# Side-chain swaps in a nanobody against TusB

The target was the sulfurtransferase complex subunit TusB from Gammaproteobacteria.

Target sequence: MILHTINKPAALRLCEKLIQADDQVILIEEGVYLANTDMPGEVSVICTDAMARGWDVGDVKQIDYAEFVSLTVQAEKVCNWF

Starting nanobody, numbered sequentially along the chain: QVQLVESGGGLVQAGGSLRLSCAVSGRIFGIEMSGWFRQAPGKEREFVATIEEESGSTLYADSVKGRFTISRDTAKNMVFLQMNSLKIEDTALYYCAVLMVVEYDPGKPQIIEWYWGQGTQVTVSS

Backbone model:
Amino acid sequence: MILHTINKPAALRLCEKLIQADDQVILIEEGVYLANTDMPGEVSVICTDAMARGWDVGDVKQIDYAEFVSLTVQAEKVCNWF
Amino acid sequence: QVQLVESGGGLVQAGGSLRLSCAVSGRIFGIEMSGWFRQAPGKEREFVATIEEESGSTLYADSVKGRFTISRDTAKNMVFLQMNSLKIEDTALYYCAVLMVVEYDPGKPQIIEWYWGQGTQVTVSS
């Protein structure tokens, strides 16, 4: 599985056509504002970043840092988009 | 090429302490995170502790909180795990690991990857 992180809405244009349907996508920092938008892949949000920004992520799965570390260990490749 | 070498494992009685060390050497481009993981016989490898390079923020598995402390010496590229109040359940092969930047070009994604040591055995006896 390929893991992508997206740290701001503008970074989506760099990666949206490269993300496959079964890839994992983690929204971090300002990337949380992409929650509940039309996104490729299996999307999750870092819960502390959403809370810090007061952003309602709706039904999008939220994960903590322990889950994030676990995903980076399982991933075949980790791609960070800025 | 990166090498991770663990040391400090051994046999200890329950309630005792051990300090694990990990020396990181070779071509080190950029470390995002360092950590300790463990694998007991017949079980999957599990997370024990991590420390973020830039912030120094630490994270611990619930099973070791209050007993284990991760630390690092960035000048010497060393990572440590102080293990106190050891239990029989802590018996495992302990791995040092670092999450390193392996590719970074402007306009492309940053690629990061875990690198692993060979492990050091910790055995806790009653």

Every structure and every statement about binding below comes from computational prediction, not measurement.

## Trial 1: L59W

L59W left predicted binding about the same, and the parent sequence was retained. In the nanobody's CDR2, Leu59 lay against the helical target residues Tyr65 and Ala66. Tryptophan touched only Tyr65, so its larger ring apparently offered no net advantage.

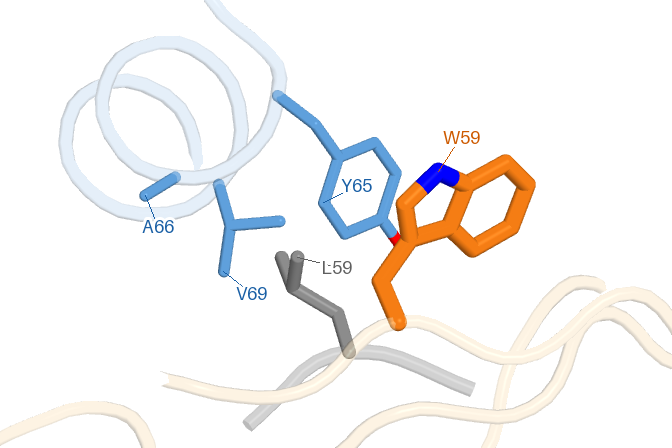
L59W near target Tyr65, Ala66 and Val69, with the old side chain gray, the new one orange and target residues blue. The close-ups each come from a single predicted structure, whose polar contacts are dashed; the text counts only contacts that most of the models share.

## Trial 2: Q110S/E113L

The CDR3 swaps Q110S/E113L were predicted to weaken binding greatly and were discarded. Gln110 had hydrogen-bonded to target Asn80 through both backbone and side chain, and had touched Phe82. Glu113 had no consistent partner. The variant could not be placed reliably on the target, leaving the cause unclear.

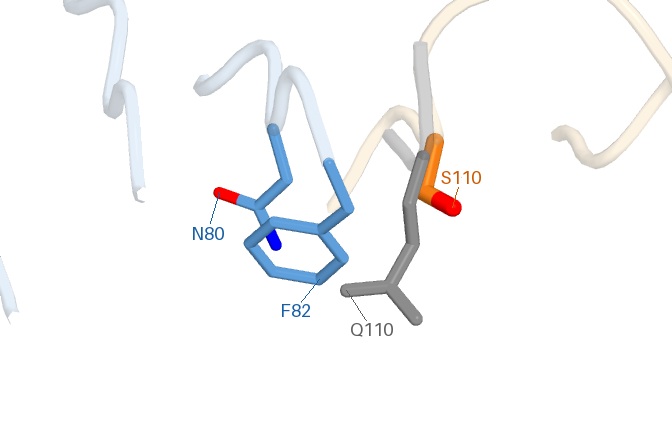
Q110S beside target Asn80 and Phe82.

## Trial 3: P109F/E113L

With P109F/E113L, predicted binding was stronger, and this variant became the parent sequence. Pro109 had contacted the target's strand residues Cys79 and Trp81, whereas phenylalanine met only Trp81. Leu113 gained a contact with target Lys77, plausibly along its hydrocarbon stem.

Nearby, nanobody Lys108 formed a backbone hydrogen bond with target Phe82, while Gln110 traded its side-chain bond to Asn80 for simple contact. Replacing proline may have freed the backbone to pair further along the target, but neither swap was tested alone.

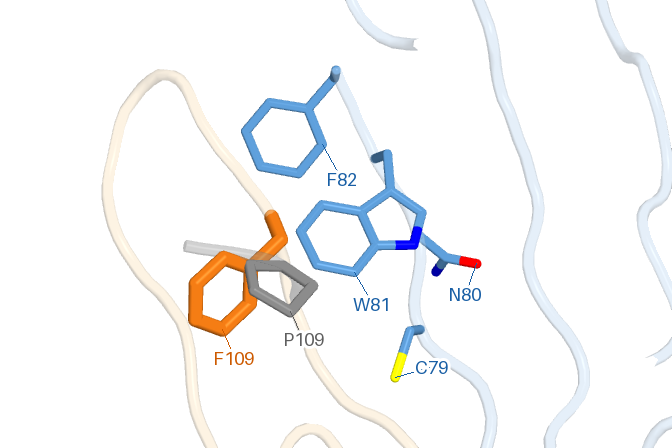
P109F with target Cys79, Asn80, Trp81 and Phe82.

## Trial 4: L59F/F109S

L59F/F109S made little difference to predicted binding and was not kept. Phe59 retained target Tyr65 but lost Ala66, and Ser109 still touched target Trp81. Nanobody Phe47 and Thr50 also engaged Tyr65, the latter by a hydrogen bond. An aromatic residue at 109 thus seemed dispensable, although these gains could have masked a cost.

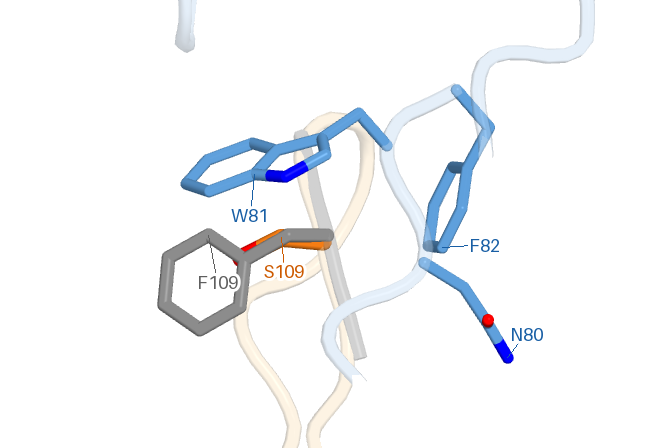
F109S with target Asn80, Trp81 and Phe82.

## Trial 5: Q110S

Q110S alone was predicted to strengthen binding and joined the parent sequence. Serine gave up glutamine's contact with target Phe82 but kept the backbone bond to Asn80 and restored a side-chain hydrogen bond to it. A short hydroxyl side chain probably suited this close approach. The same swap had accompanied a large loss in trial 2, with Pro109 still present, suggesting that its effect depended on its neighbor.

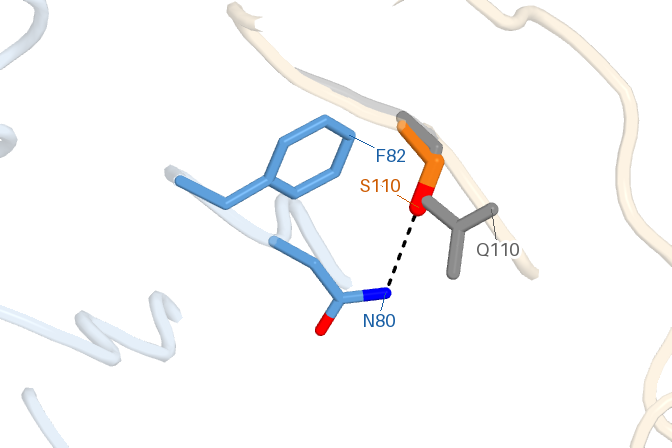
Q110S next to target Asn80 and Phe82.

## Trial 6: Y104I/S110A

Predicted binding was far weaker with Y104I/S110A, and both swaps were dropped. In CDR3, Tyr104 had rested against target Phe82, and Ser110 had bonded to Asn80. The swaps removed an aromatic ring and a hydrogen-bonding hydroxyl together. No dependable complex emerged, and either loss could have contributed.

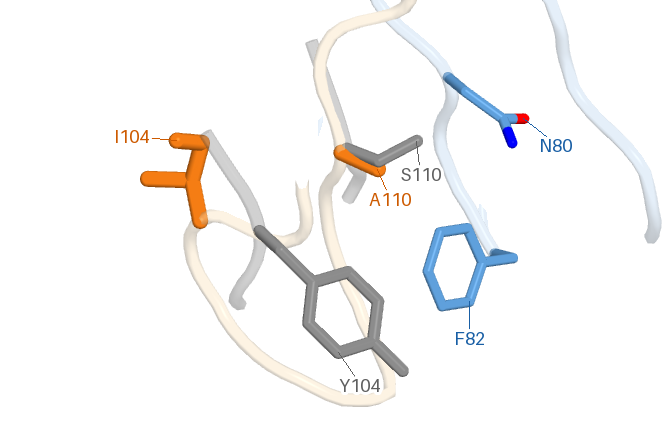
Y104I and S110A near target Asn80 and Phe82.

## Trial 7: K108R/I112Y

K108R/I112Y was predicted to weaken binding, so the parent sequence stood. Arg108 preserved the backbone bond to target Phe82 and additionally reached Leu14. Tyr112 preserved the backbone bond to target Val78, but its side chain contacted Asn80 in place of Val78. Losing that aliphatic contact may have outweighed the new ones.

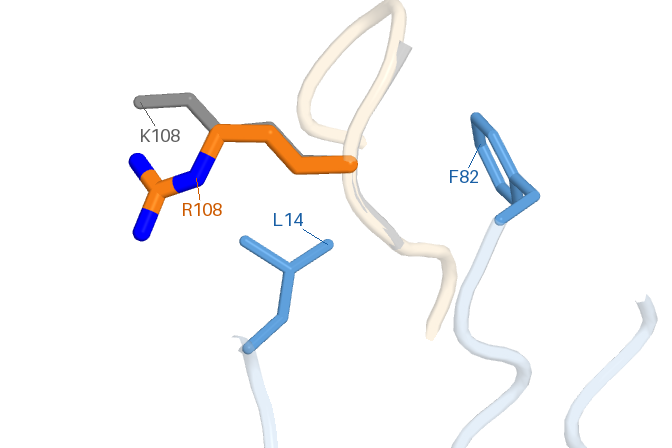
K108R with target Leu14 and Phe82.

## Trial 8: Y104I/I111L

Y104I/I111L sharply weakened predicted binding and was set aside. Tyr104 had contacted target Phe82, and Ile111 had lain against Lys77 and Cys79, but the variant's position was too uncertain to assign contacts. Y104I was common to this trial and trial 6, which cast suspicion on it without isolating its effect.

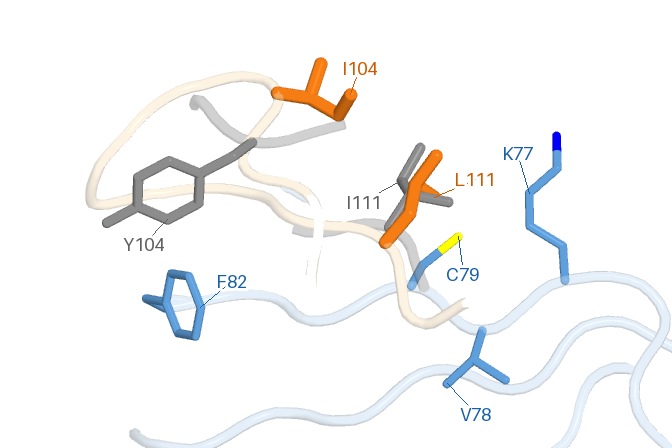
Y104I and I111L with target Lys77, Val78, Cys79 and Phe82.

## Trial 9: M33I

The single CDR1 swap M33I made predicted binding much weaker and was not adopted. Met33 had nestled against Val69 on the target helix, whereas isoleucine lost that contact and only grazed Tyr65. Both side chains are hydrophobic, so methionine's longer, flexible, unbranched shape was probably what mattered.

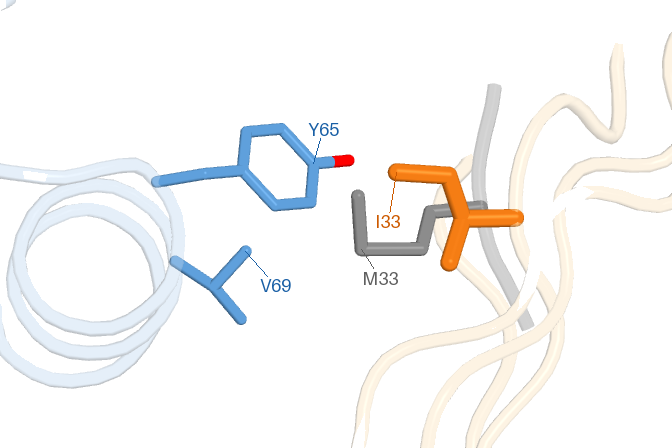
M33I near target Tyr65 and Val69.

## Trial 10: F109V/I111Y

For F109V/I111Y, predicted binding was far weaker, and the parent sequence was unchanged. Val109 still touched target Trp81, and Tyr111 still touched Lys77 and Cys79, so the contacts did not explain the loss. Tyrosine's bulk or valine's branching might have strained the strand pairing.

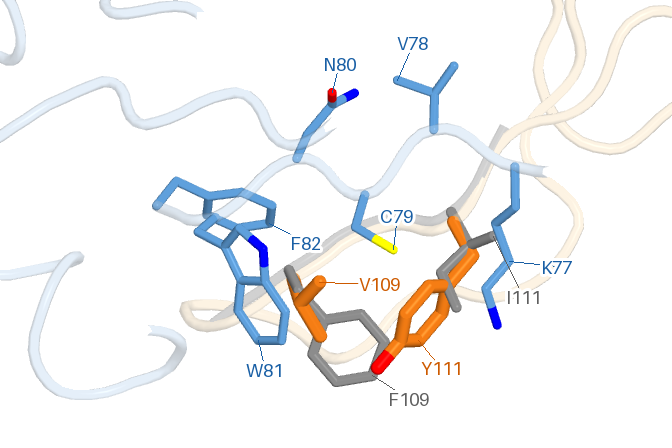
F109V and I111Y along target Lys77 through Phe82.

## Trial 11: E52W/I112L

E52W/I112L was predicted to strengthen binding, and both swaps entered the parent sequence. In CDR2, Glu52 had lacked a stable partner, but tryptophan reached Phe68 on the target helix. Leu112 retained isoleucine's backbone bond and side-chain contact with target Val78.

Elsewhere in the nanobody, Glu32 gained a hydrogen bond to target Asn80 and Trp114 gained one to the backbone of Thr72, while Ile111 loosened from Lys77. The new aromatic contact was an appealing explanation, but the two swaps were not separated.

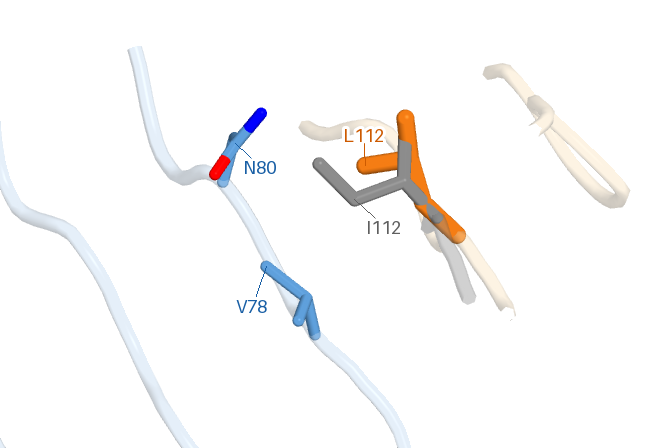
I112L with target Val78 and Asn80.

## Trial 12: L59I

Predicted binding was essentially unchanged by L59I, which was not carried forward. Isoleucine covered target Tyr65 and Ala66 as leucine had, and nanobody Phe47 picked up a contact with Val69. Position 59 appeared to tolerate several hydrophobic shapes.

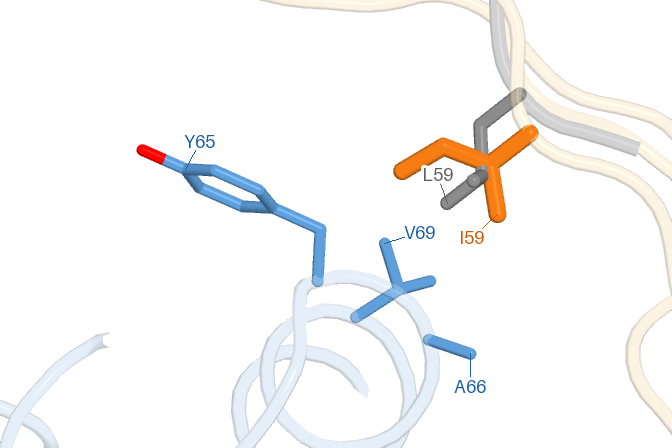
L59I beside target Tyr65, Ala66 and Val69.

## Trial 13: S110D

S110D had no clear effect on predicted binding, and serine was retained. Aspartate kept the backbone bond to target Asn80 but lacked the side-chain bond. It touched target Phe82, while nanobody Tyr104 lost its contact there. Neither serine's hydroxyl bond nor the Tyr104 contact therefore seemed indispensable.

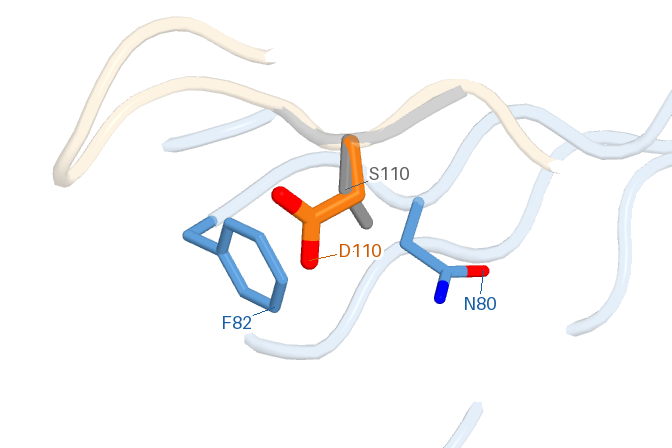
S110D with target Asn80 and Phe82.

## Trial 14: S110F

Predicted binding was weaker with S110F, so serine again stayed. Like aspartate, phenylalanine kept only the backbone bond to target Asn80 and took over the Phe82 contact from nanobody Tyr104. Ile111 also regained target Lys77. Because the contacts resembled those in trial 13, the ring's bulk or nonpolar character was the likelier problem.

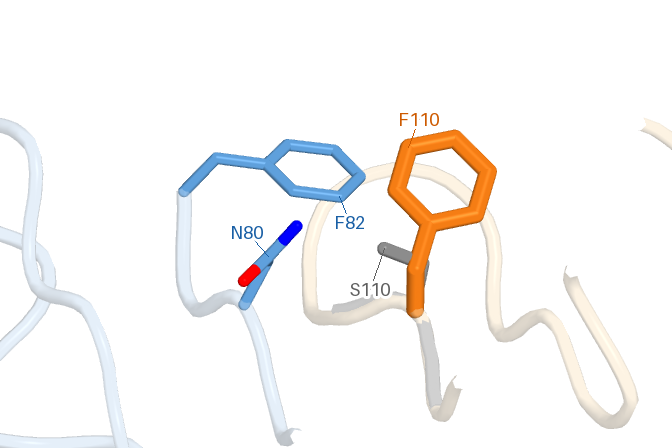
S110F with target Asn80 and Phe82.

## Trial 15: E32R/L112V

E32R/L112V was predicted to weaken binding and was discarded. In CDR1, arginine lost Glu32's hydrogen bond to target Asn80 and found no lasting partner. Val112 kept both interactions with target Val78. Nanobody Ile111 regained Lys77, but Trp114 lost its bond to the backbone of target Thr72. Either missing hydrogen bond could have mattered.

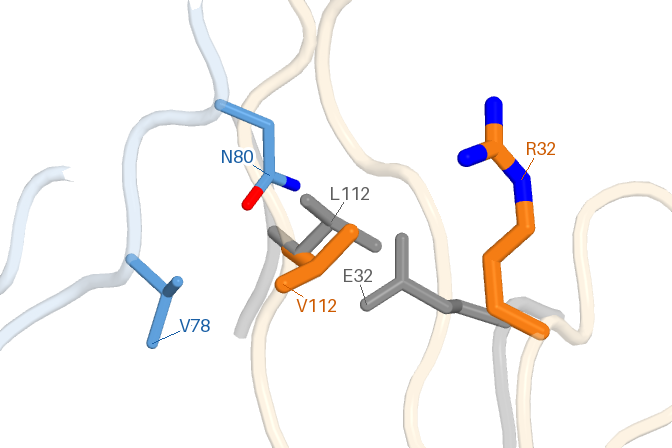
E32R and L112V near target Val78 and Asn80.

## Trial 16: T50S/I111V

With T50S/I111V, predicted binding stayed about level, and neither swap was kept. In CDR2, serine lacked threonine's methyl group and lost the contact with target Val69, which nanobody Phe47 now touched. Val111 sat against target Lys77 and Cys79, which Ile111 had only brushed in this parent sequence. Small gains and losses may have cancelled.

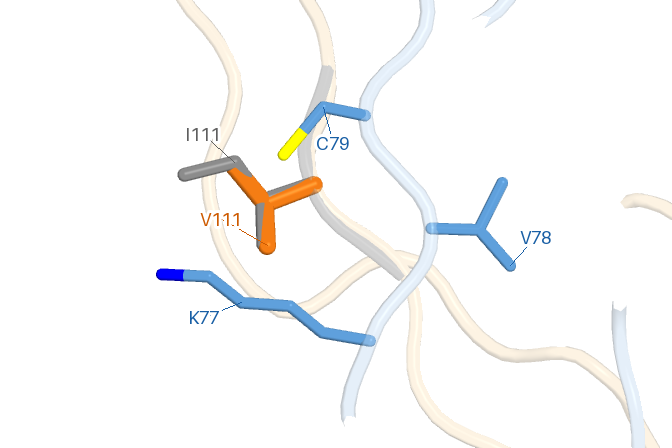
I111V with target Lys77, Val78 and Cys79.

## Trial 17: L99I/F109R

The CDR3 swaps L99I/F109R were predicted to weaken binding severely and were not adopted. Leu99 had made only a glancing contact with target Val78, while Phe109 had leaned against Trp81. No reliable binding arrangement was found. A charge beside Trp81 or altered branching at the base of CDR3 might have been responsible.

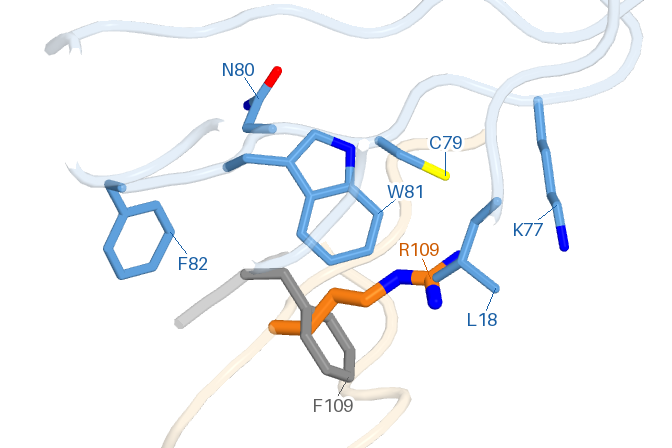
F109R, with the variant overlaid on the parent's pose, near target Leu18, Lys77 and Cys79 through Phe82.

## What the target favored

The best design came from trial 11 and carried E52W/P109F/Q110S/I112L/E113L. Its interface was modelled with confidence, and its predicted binding was far stronger than that of the starting nanobody.

Final sequence: QVQLVESGGGLVQAGGSLRLSCAVSGRIFGIEMSGWFRQAPGKEREFVATIWEESGSTLYADSVKGRFTISRDTAKNMVFLQMNSLKIEDTALYYCAVLMVVEYDPGKFSILLWYWGQGTQVTVSS

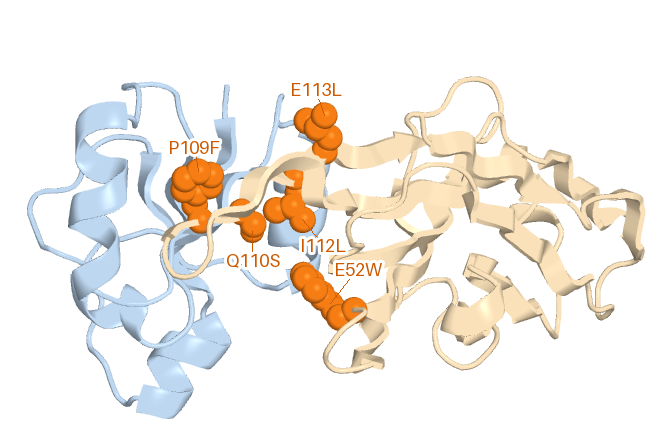
The final complex, with the target pale blue, the nanobody pale orange and side chains that differ from the start as orange spheres.

The predictions favored a CDR3 paired with the target's strand, with backbone bonds from nanobody positions 108, 110 and 112 to Phe82, Asn80 and Val78. Along it, they favored a small polar residue at 110 and aliphatic residues at 111 to 113. The best design also placed Phe109 against target Trp81, Tyr104 against Phe82, and Glu32 within hydrogen-bonding reach of Asn80.

On the target helix, the predictions favored hydrophobic cover: flexible Met33 against Val69, Trp52 against Phe68, and any of several nonpolar residues at 59 against Tyr65. Nanobody Phe37, Trp114 and Trp116 covered Val73, with Trp114 also bonding to Thr72, although these three were never varied.

The clearest swaps to avoid were isoleucine at 33 and phenylalanine at 110, each tested alone. Evidence from paired swaps also argued, less firmly, against isoleucine at 104, tyrosine at 111 or 112, and arginine at 32 or 109.